The target is the DUF4825 domain-containing protein from Bacillaceae, possibly shown as just one domain. The binder covers a surface with two different characters. One part is helical, running from E37 through N45, S46, G49, L52 and S53 to S58 and Q59, where small and polar residues surround a few greasy ones. The other is a strand, K62 to H67, with exposed backbone available for pairing. Loop residues G43, D44, T68, K69, K82 and N83 frame the two.

The binder is a 69-residue minibinder. Its helix 1 lies on the helical part, and its strand 1 pairs with the target strand. Each design below swaps a few binder residues and is compared with the working design, the best so far.

Structures and binding effects here are all computed, not measured, so experiments could disagree, and whether any of these designs really binds is unknown.

Target sequence: MKKWLAFLFLTGAVTLSAGCQSGESGEAAAQRVLADEKHTFVGDNSAVGGILSQLPGSQYVKTLQLHTKEKPYGLTVTYGLKNGQNDASFENSWDAKNSQKVLLNNAASLLILIENAEWAELKIETEKPMSLKVTKDELQSLFGEDLSMYADDPEKWKKDVADRMAKGDPEITNFLETHLAE

Starting binder sequence: QTELLLRALRQFGVGPIFDADQKITFEGNTVYVTIDYPDKTIYIKFIFDDNGNLLKRYKYEEDDDDDDD

Structure prediction before any mutation:
């Protein structure tokens, strides 16, 4: 019961974020809206914030850290409960299996869109916290393509990245098991 | 509300920035920004209304030994 309700809340948050789309076809609509942020730079806090506002879990973004003092450049996004938010809703939104897929999809979206980012770290500050840190090279090995190609091809981005992560084939599952820290 | 504030930073963000680390913290209708250059730190505080309109902006720059405490 609670896991089903938490899934609905997270799905609803994703749907609400995608509701800002321009009214084009539902297929790849989220990726087309995100692609407006293509070729962004990690030092551009307004553009990175714009990307995060369109990704699942945006209501729980607590901190954003942009690491541009030294190369390789990267970013850290922390999802957490903030004052005035409902604790049970936050914890129910982040069931373990759905959270892993959301973190990987968000990391991939960030590294597809942010041209000079070499790594992304995403953290969830639930009661049992988890984090995912991935590099651009690791994702390019996983998908077999330069990530920049997906920024210019939302249909291929949806098909080969987003839908594949949602399906959760053995390679995706193994990648998550080897990169997730609890 | 956080989604609205993430988008609102588009009007008031500073970027692109190089040679500095940035930390952005979201709390209620307030956004805290720290820009950590090698020789100075800039602190910015944005206060928004419930609709994402900016009400107040504060900026403070801390050099090597500036201590107001």
């Amino acid at each position: 019961m609670k896991k089903w309700l938490a899934f609905l809340f997270l799905t609803g948050a994703v749907t609400l974020s995608a509701g800002c789309q321009s009214g084009e076809s539902g297929e790849a609509a989220a990726q087309r809206v995100l692609a407006d942020e293509k070729h962004t730079f990690v030092g551009d806090n307004s553009a990175v914030g714009g990307i995060l506002s369109q990704l699942p879990g945006s209501q729980y973004v607590k901190t954003l850290q942009l690491h541009t003092k030294e190369k390789p450049y990267g970013l850290t996004v922390t999802y957490g409960l903030k004052n005035g938010q409902n604790d049970a809703s936050f914890e129910n939104s982040w069931d373990a299996k759905n959270s892993q897929k959301v973190l990987l999809n968000n990391a991939a979206s960030l590294l597809i869109l942010i041209e000079n980012a070499e790594w992304a770290e995403l953290k969830i500050e639930t009661e049992k916290p988890m984090s995912l840190k991935v590099t651009k090279d690791e994702l390019q090995s996983l998908f077999g393509e330069d990530l920049s190609m997906y920024a210019d091809d939302p249909e291929k981005w949806k098909k080969d990245v987003a839908d594949r992560m949602a399906k959760g084939d053995p390679e995706i599952t193994n990648f998550l098991e080897t990169h997730l820290a609890e | 509300q956080t989604e609205l504030l993430l988008r609102a930073l588009r009007q008031f963000g500073v970027g692109p920035i190089f040679d500095a680390d940035q930390k952005i913290t979201f709390e209620g209708n307030t956004v805290y920004v720290t820009i950590d250059y090698p020789d100075k730190t800039i602190y910015i505080k944005f206060i928004f209304d419930d609709n994402g309109n900016l009400l107040k902006r504060y900026k403070y720059e801390e050099d090597d030994d500036d201590d107001d405490d």

## L6V, V14I, F18L and P38F

L6, on helix 1, fills a greasy patch formed by the target's G49, L52, S53, S58 and V61. In the loops, V14 makes a backbone H-bond to N45, F18 rests against Y73, and P38 only grazes K69.

The predicted affinity of this variant, set against the working design, comes out even, so the working design stays as it is. V6 keeps only G49 and S53, and I14 loses its H-bond. F38 now lies against K69 and E70, which may offset the losses, though the swaps can't be separated.

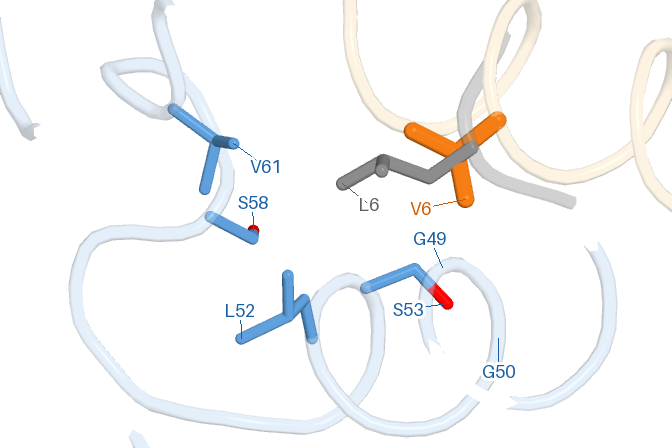
L6V, with the old side chain in gray, the new one in orange and target residues including L52, S53 and V61 in blue. In every panel, a dashed line is a polar contact in that particular model; the text counts only contacts that most of the models share.

## E3D and E27D

Both swaps shorten an acidic side chain and keep its charge. E3, on helix 1, H-bonds to S58 and packs against it. E27, at the end of strand 1, H-bonds to both the side chain and the backbone of N83.

With both swaps introduced, the predicted affinity of the binder for the target holds steady, and neither is kept. D3 loses its H-bond and makes only light contact with S53, S58 and Q59, while D27 keeps one H-bond to N83. The shorter reach probably explains the thinner contacts, which seem to cost little here.

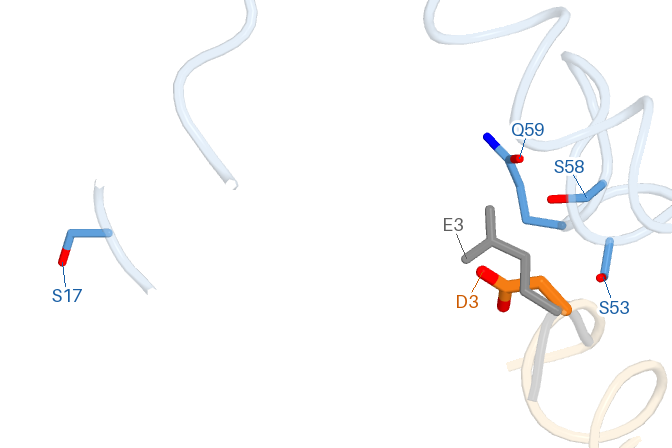
E3D beside the target's S53, S58 and Q59.

## E3T, R7E, Q22R and D36E

E3 has the S58 contacts just described, and R7 lightly touches S53. Q22, on strand 1, pairs with L66 through its backbone, while its side chain H-bonds to N45 and the backbone of G43. D36, on strand 2, forms a salt bridge with K69.

Once these swaps are made, the binder is predicted to grip the target about as tightly as the working design does, which is therefore retained. T3 and E7 both H-bond on the helical side, and R22 keeps Q22's H-bonds. E36 loses the salt bridge despite keeping the charge. Gains and losses may simply balance.

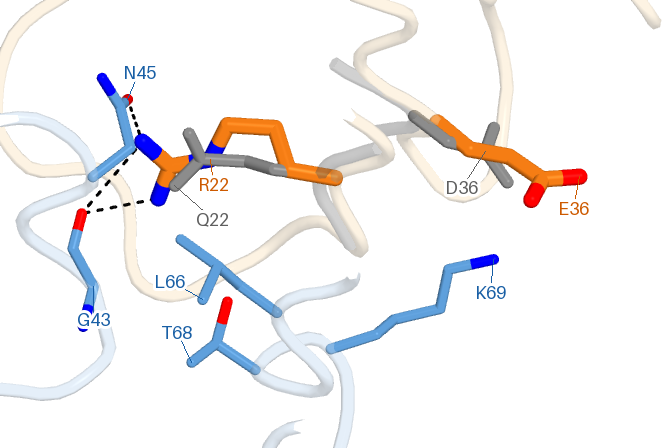
Q22R and D36E near the target's N45, L66 and K69.

## G13N, A20T, F26D and D36Q

G13 sits in the loop after helix 1, close to N45 and S46. A20 makes a backbone H-bond to T68. F26, on strand 1, packs against V61 and K82 while its backbone pairs with K62. D36 again holds K69.

The combination is predicted to be neutral with respect to affinity for the target, and the working design is unchanged. D26 gives up V61 but forms a salt bridge with K82, a natural match of opposite charges. T20 adds a side-chain H-bond to T68, whereas Q36, without a charge, loses the salt bridge. T2 also loses its contacts with Q59, V61 and K82.

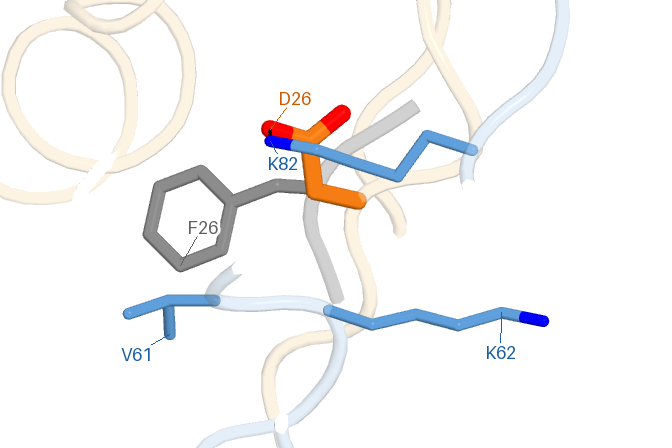
F26D among the target's V61, K62 and K82.

## V14T and I24L

V14 offers only a backbone H-bond to N45. I24, in the middle of strand 1, pairs with L64 and packs its side chain against L64 and L66.

The predicted affinity of this variant, set against the working design, comes out ahead, so both swaps are carried forward. T14 H-bonds to N45 through its side chain as well as its backbone, and L24 now reaches N45 while staying on L64. A polar side chain beside polar N45 is a plausible part of the gain, but the two swaps arrive together and neither can claim it.

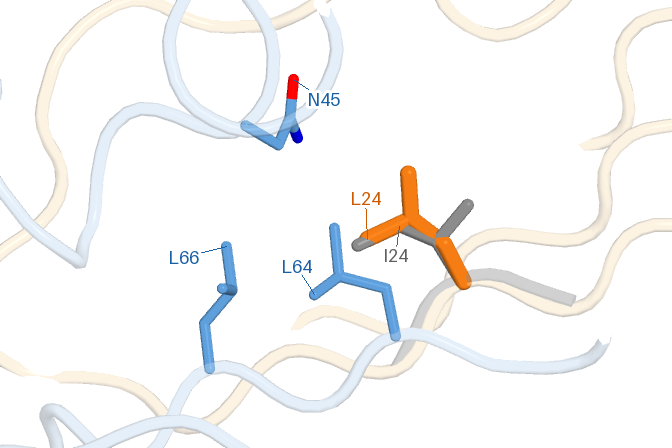
I24L against the target's N45, L64 and L66.

## E3L and F18E

In the new working design, E3 packs against S53 and S58 without an H-bond. F18 lies against F41 and makes a backbone H-bond to Y73. One swap turns an acid greasy; the other turns an aromatic ring acidic.

With these swaps introduced, the predicted affinity of the binder for the target holds steady, and neither is adopted. L3 keeps S53 but loses S58, and E18 only skims T68 and Y73. Both positions probably sit at the rim, where a change of character matters less.

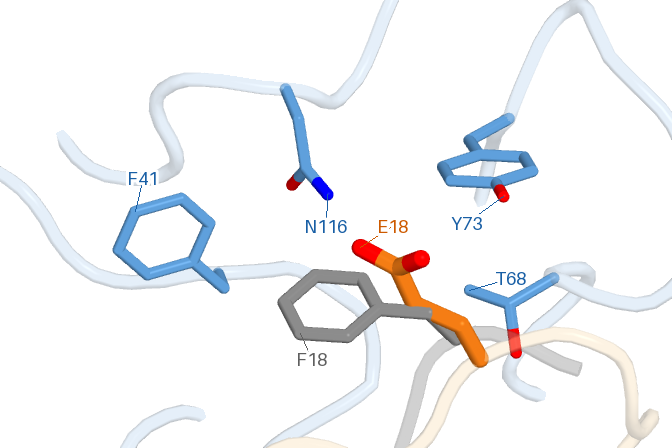
F18E near the target's F41, T68 and Y73.

## Q1D, T2S, L6M and G13N

Q1 has no lasting contact with the target. T2, at the start of helix 1, H-bonds to K82 and the backbone of Q59. L6 fills the patch around L52 and V61, and G13 makes a backbone H-bond to S46.

Once these swaps are made, the binder is predicted to grip the target more tightly than the working design does, and all four are carried forward. S2 H-bonds to the backbones of S58, Q59 and V61 and keeps K82. M6 covers the same patch as L6, and N13 H-bonds to D44 and S46. T14, however, loses its H-bonds to N45. The added polar contacts may help, but no single swap is isolated.

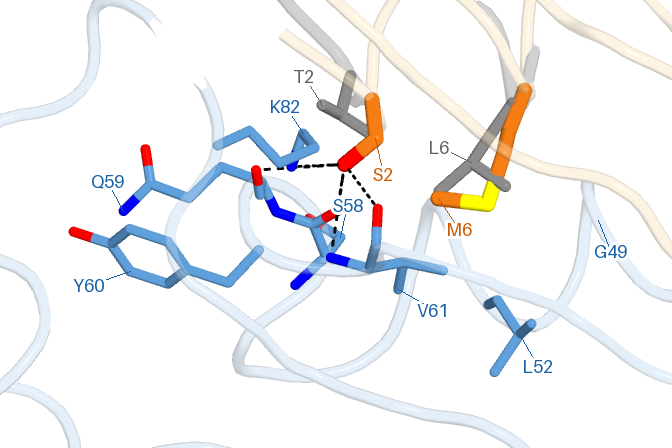
L6M and T2S over target residues including L52, S58, V61 and K82.

## R10L, A20T, D21P and P38W

R10, on helix 1, forms a salt bridge with E37 and packs against S46, A47 and G50. A20 holds T68 through its backbone. D21, at the start of strand 1, H-bonds to the backbones of T68 and K69. P38 barely reaches K69.

The combination is predicted to reduce affinity for the target, so the working design stands. L10 keeps S46 and G50 but cannot pair with E37's charge, and P21 loses both of D21's H-bonds. Those losses are the likeliest reasons, though S2 also drops two H-bonds. W38 finds no steady contact.

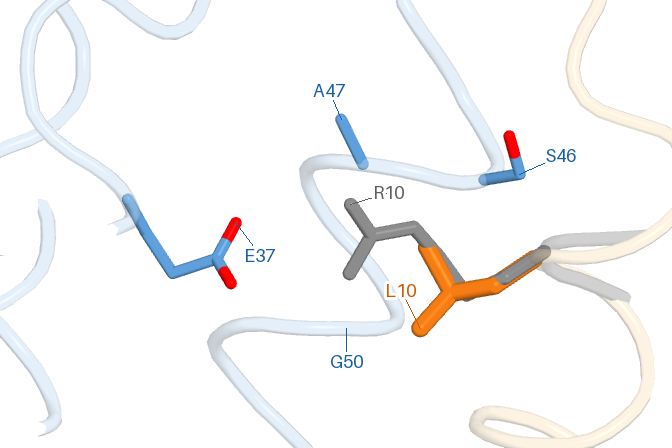
R10L facing the target's E37, S46, A47 and G50.

## E3A and D19N

E3 now packs against S53 and S58 and H-bonds to S58. D19, in the loop before strand 1, pairs with T68 backbone to backbone.

The predicted affinity of this variant, set against the working design, comes out even, and nothing is carried forward. A3 retains only its packing on S58. N19 keeps the T68 pairing, as might be expected when the contact runs through the backbone and not the side chain.

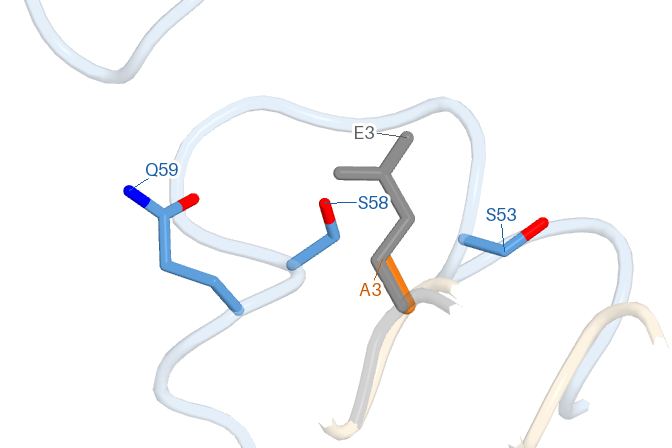
E3A beside the target's S53, S58 and Q59.

## S2T, E3S, N13G and F46Y

S2 H-bonds to K82 and to the backbones of S58, Q59 and V61. E3 serves S53 and S58, and N13 H-bonds to D44 and S46. F46, on strand 3, has no lasting contact with the target.

With these swaps introduced, the predicted affinity of the binder for the target holds steady, and the working design remains. T2 keeps its H-bonds to Q59 and K82, S3 keeps the one to S58, and G13 loses N13's pair. The contacts get sparser without a predicted penalty, and they don't show why.

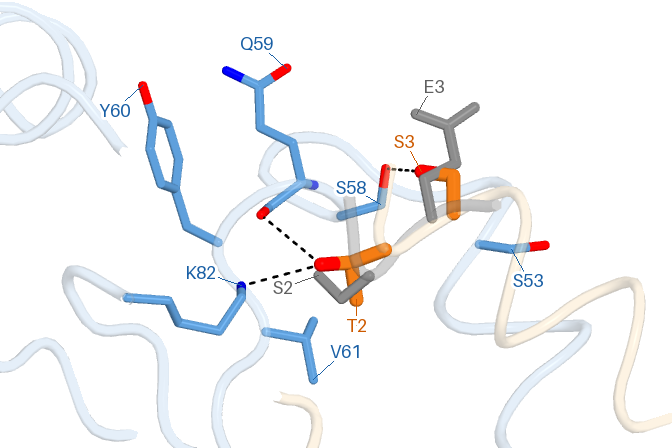
S2T and E3S near the target's S53, S58, Q59 and K82.

## M6L, A8S, L9Q and E27D

M6 covers G49, L52, S53, S58 and V61. A8 touches nothing on the target, L9 brushes S46, and E27 H-bonds to N83.

Once these swaps are made, the binder is predicted to grip the target more loosely than the working design does, so none is kept. L6 covers exactly the residues M6 did. D27 loses its H-bond, probably because it is shorter, and S2 loses its H-bond to S58. Which change matters most is unclear.

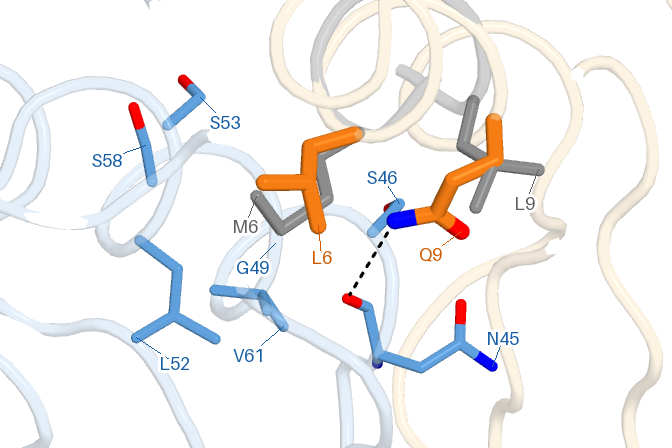
M6L and L9Q over target residues including S46, L52 and V61.

## K59E and E62R

Both residues lie on strand 4, away from the target, and neither has any lasting contact with it. Each swap reverses a charge.

The pair is predicted to be neutral with respect to affinity for the target, and the working design is untouched. The new side chains reach nothing on the target either, which fits an unchanged result.

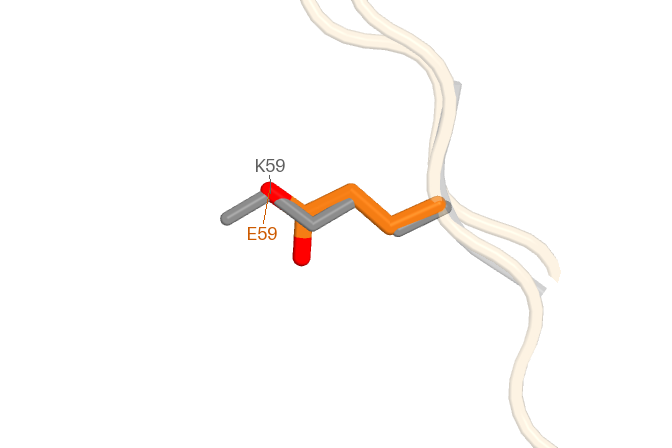
K59E, with no target residue close enough to be drawn.

## D19N and D64H

D19N returns, this time with a swap at D64, a loop residue with no target contact. D19's link to the target is still its backbone pairing with T68.

The predicted affinity of this variant, set against the working design, comes out even, and neither swap is taken up. N19 keeps the pairing and H64 stays clear of the target. As before, losing the charge at position 19 appears to matter little.

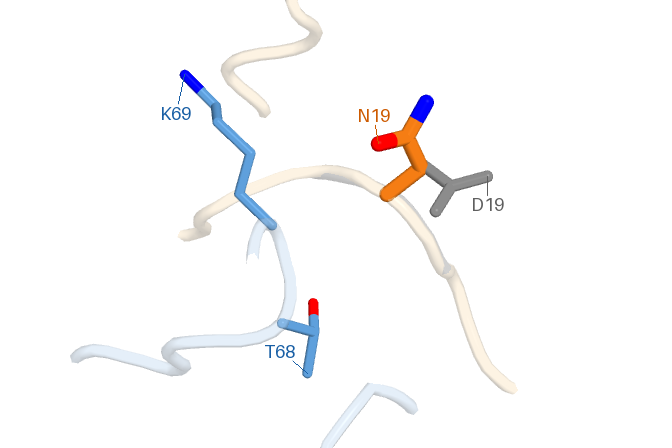
D19N beside the target's T68 and K69.

## E3Q and A20E

E3 packs against S53 and S58 and H-bonds to S58. A20 makes its backbone H-bond to T68. One swap removes a negative charge and the other adds one.

With both swaps introduced, the predicted affinity of the binder for the target falls, and the working design is kept. Locally little is lost: Q3 even adds an H-bond to the backbone of S53, and E20 keeps T68. Elsewhere, S2 loses two H-bonds and D36 loses its backbone H-bond to K69. The direct contacts of the swapped residues don't explain the drop.

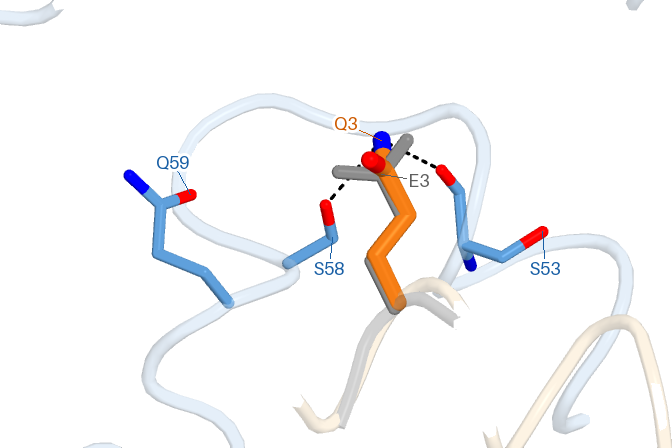
E3Q near the target's S53, S58 and Q59.

## S2E and E27Q

S2 is the small polar residue with H-bonds to K82 and three backbone positions, S58, Q59 and V61. E27 H-bonds to the side chain of N83.

Once these swaps are made, the binder is predicted to grip the target more loosely than the working design does, so neither is kept. E2 gains a salt bridge with K82 but loses all three backbone H-bonds, a trade that may not pay. Q27 still H-bonds to N83, now through the target's backbone.

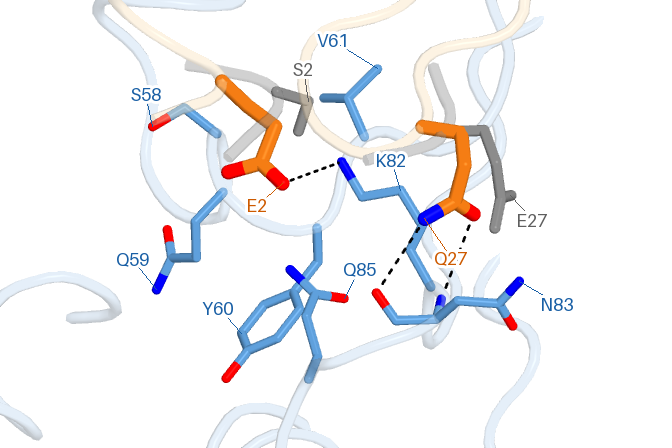
S2E and E27Q among target residues including S58, V61, K82 and N83.

## S2V, R10F, G15A and K23E

S2 and R10 keep the roles already described: the H-bonds around S58 to V61, and the salt bridge with E37. G15 lightly touches G43 and D44. K23, on strand 1, lies against T63 and Q65.

The combination is predicted to reduce affinity for the target by a wide margin, and the working design stands. V2 cannot replace S2's side-chain H-bonds, and F10 cannot replace the salt bridge, keeping only S46. E23 holds its contacts. Lost polar partners are the likely theme, though the share of each swap is unknown.

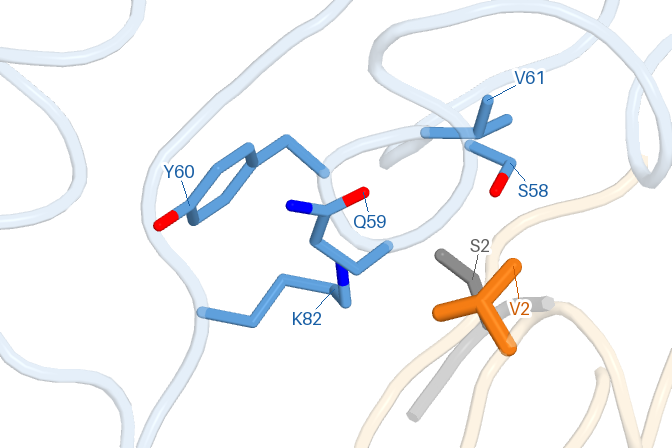
S2V near the target's S58, Q59, V61 and K82.

## R10V, A20V, F26H and P38N

R10 again holds E37, and A20 holds T68. F26 packs against V61 while its backbone pairs with K62. P38 grazes K69.

The predicted affinity of this variant, set against the working design, comes out far behind, and nothing is carried forward. V10 barely meets S46 and has no charge for E37. H26 swaps V61 for K82, V20 gains backbone H-bonds, and S2 loses all three of its own to the target's backbone. The missing salt bridge is one probable contributor among several.

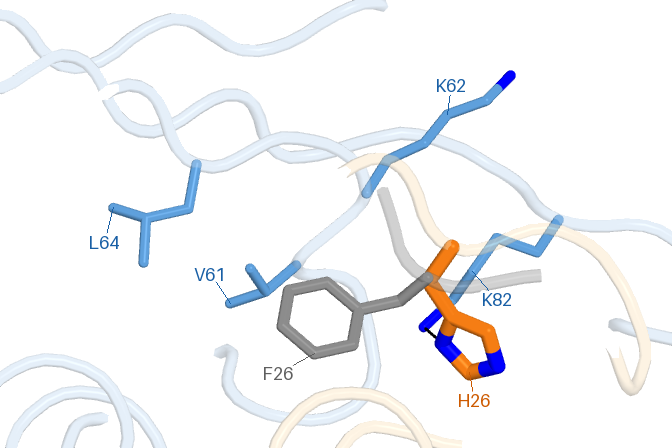
F26H among the target's V61, K62, L64 and K82.

## S2T, N13G, F18Y and L24I

Three of these swaps restore starting residues. S2 and N13 bring their H-bonds, L24 packs against N45 and pairs with L64, and F18 only brushes T68 and N116.

With these swaps introduced, the predicted affinity of the binder for the target holds steady, and the working design stays put. Y18 gains an H-bond to N116 and packs against G43, T68 and Y73, which may make up for what T2 and G13 lose. I24 keeps both of L24's partners.

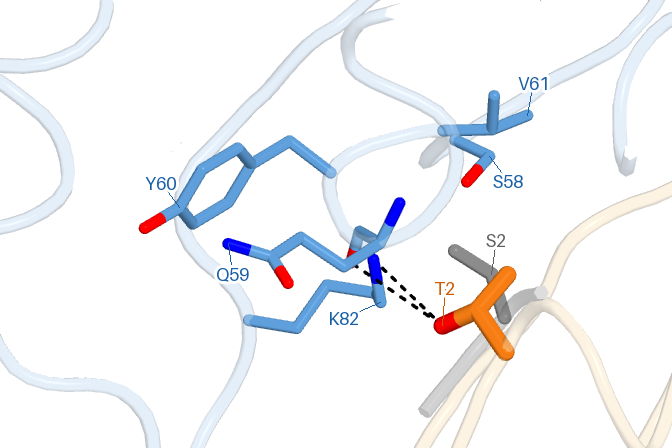
S2T near the target's S58, Q59, V61 and K82.

## What this target wants from a binder

The best design overall is the one that carries Q1D, T2S, L6M, G13N, V14T and I24L, predicted to bind better than the start.

Final binder sequence: DSELLMRALRQFNTGPIFDADQKLTFEGNTVYVTIDYPDKTIYIKFIFDDNGNLLKRYKYEEDDDDDDD

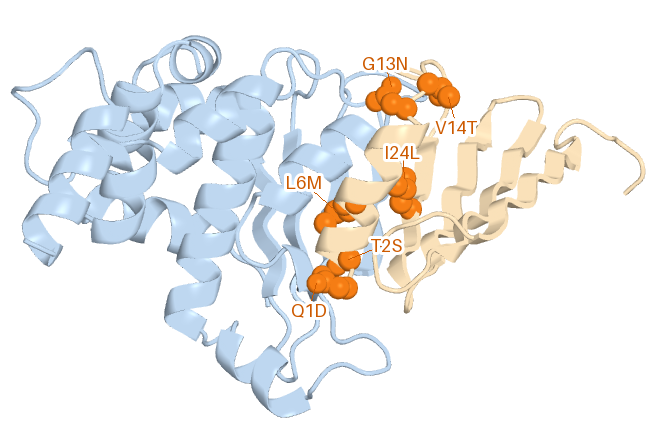
The whole final complex, with the target pale blue, the binder pale orange and the side chains that differ from the start as orange spheres.

On the helical side, the predictions favor a long, positively charged residue at position 10, opposite the target's E37. Leucine, phenylalanine and valine there all appear in weaker designs, though always alongside other swaps. Position 2 favors a small side chain that can H-bond: serine and threonine both do well, while glutamate and valine come with losses. Position 6 needs a greasy side chain to cover L52 and V61. Methionine is in the best design, but its edge over leucine is unproven.

Along the strand, backbone pairing with K62, L64 and L66 runs through every design. Leucine and isoleucine both suit position 24. D21 is worth keeping for its H-bonds to T68 and K69, since its one replacement, proline, loses them in a weaker design. Position 26 is less settled: aspartate is tolerated beside K82, while histidine appears in a much weaker group.

Other places look forgiving. Position 3 accepts many side chains, with only glutamine in a weaker pair, and D19N is neutral twice. Position 18 tolerates greasy, acidic and aromatic residues alike. Position 20 accepts threonine in one design, but glutamate and valine appear only in weaker ones.

What the predictions advise against is giving up polar or charged partners at positions 2 and 10 for purely greasy bulk. A new salt bridge is no guarantee either: the one S2E makes with K82 comes with a net loss.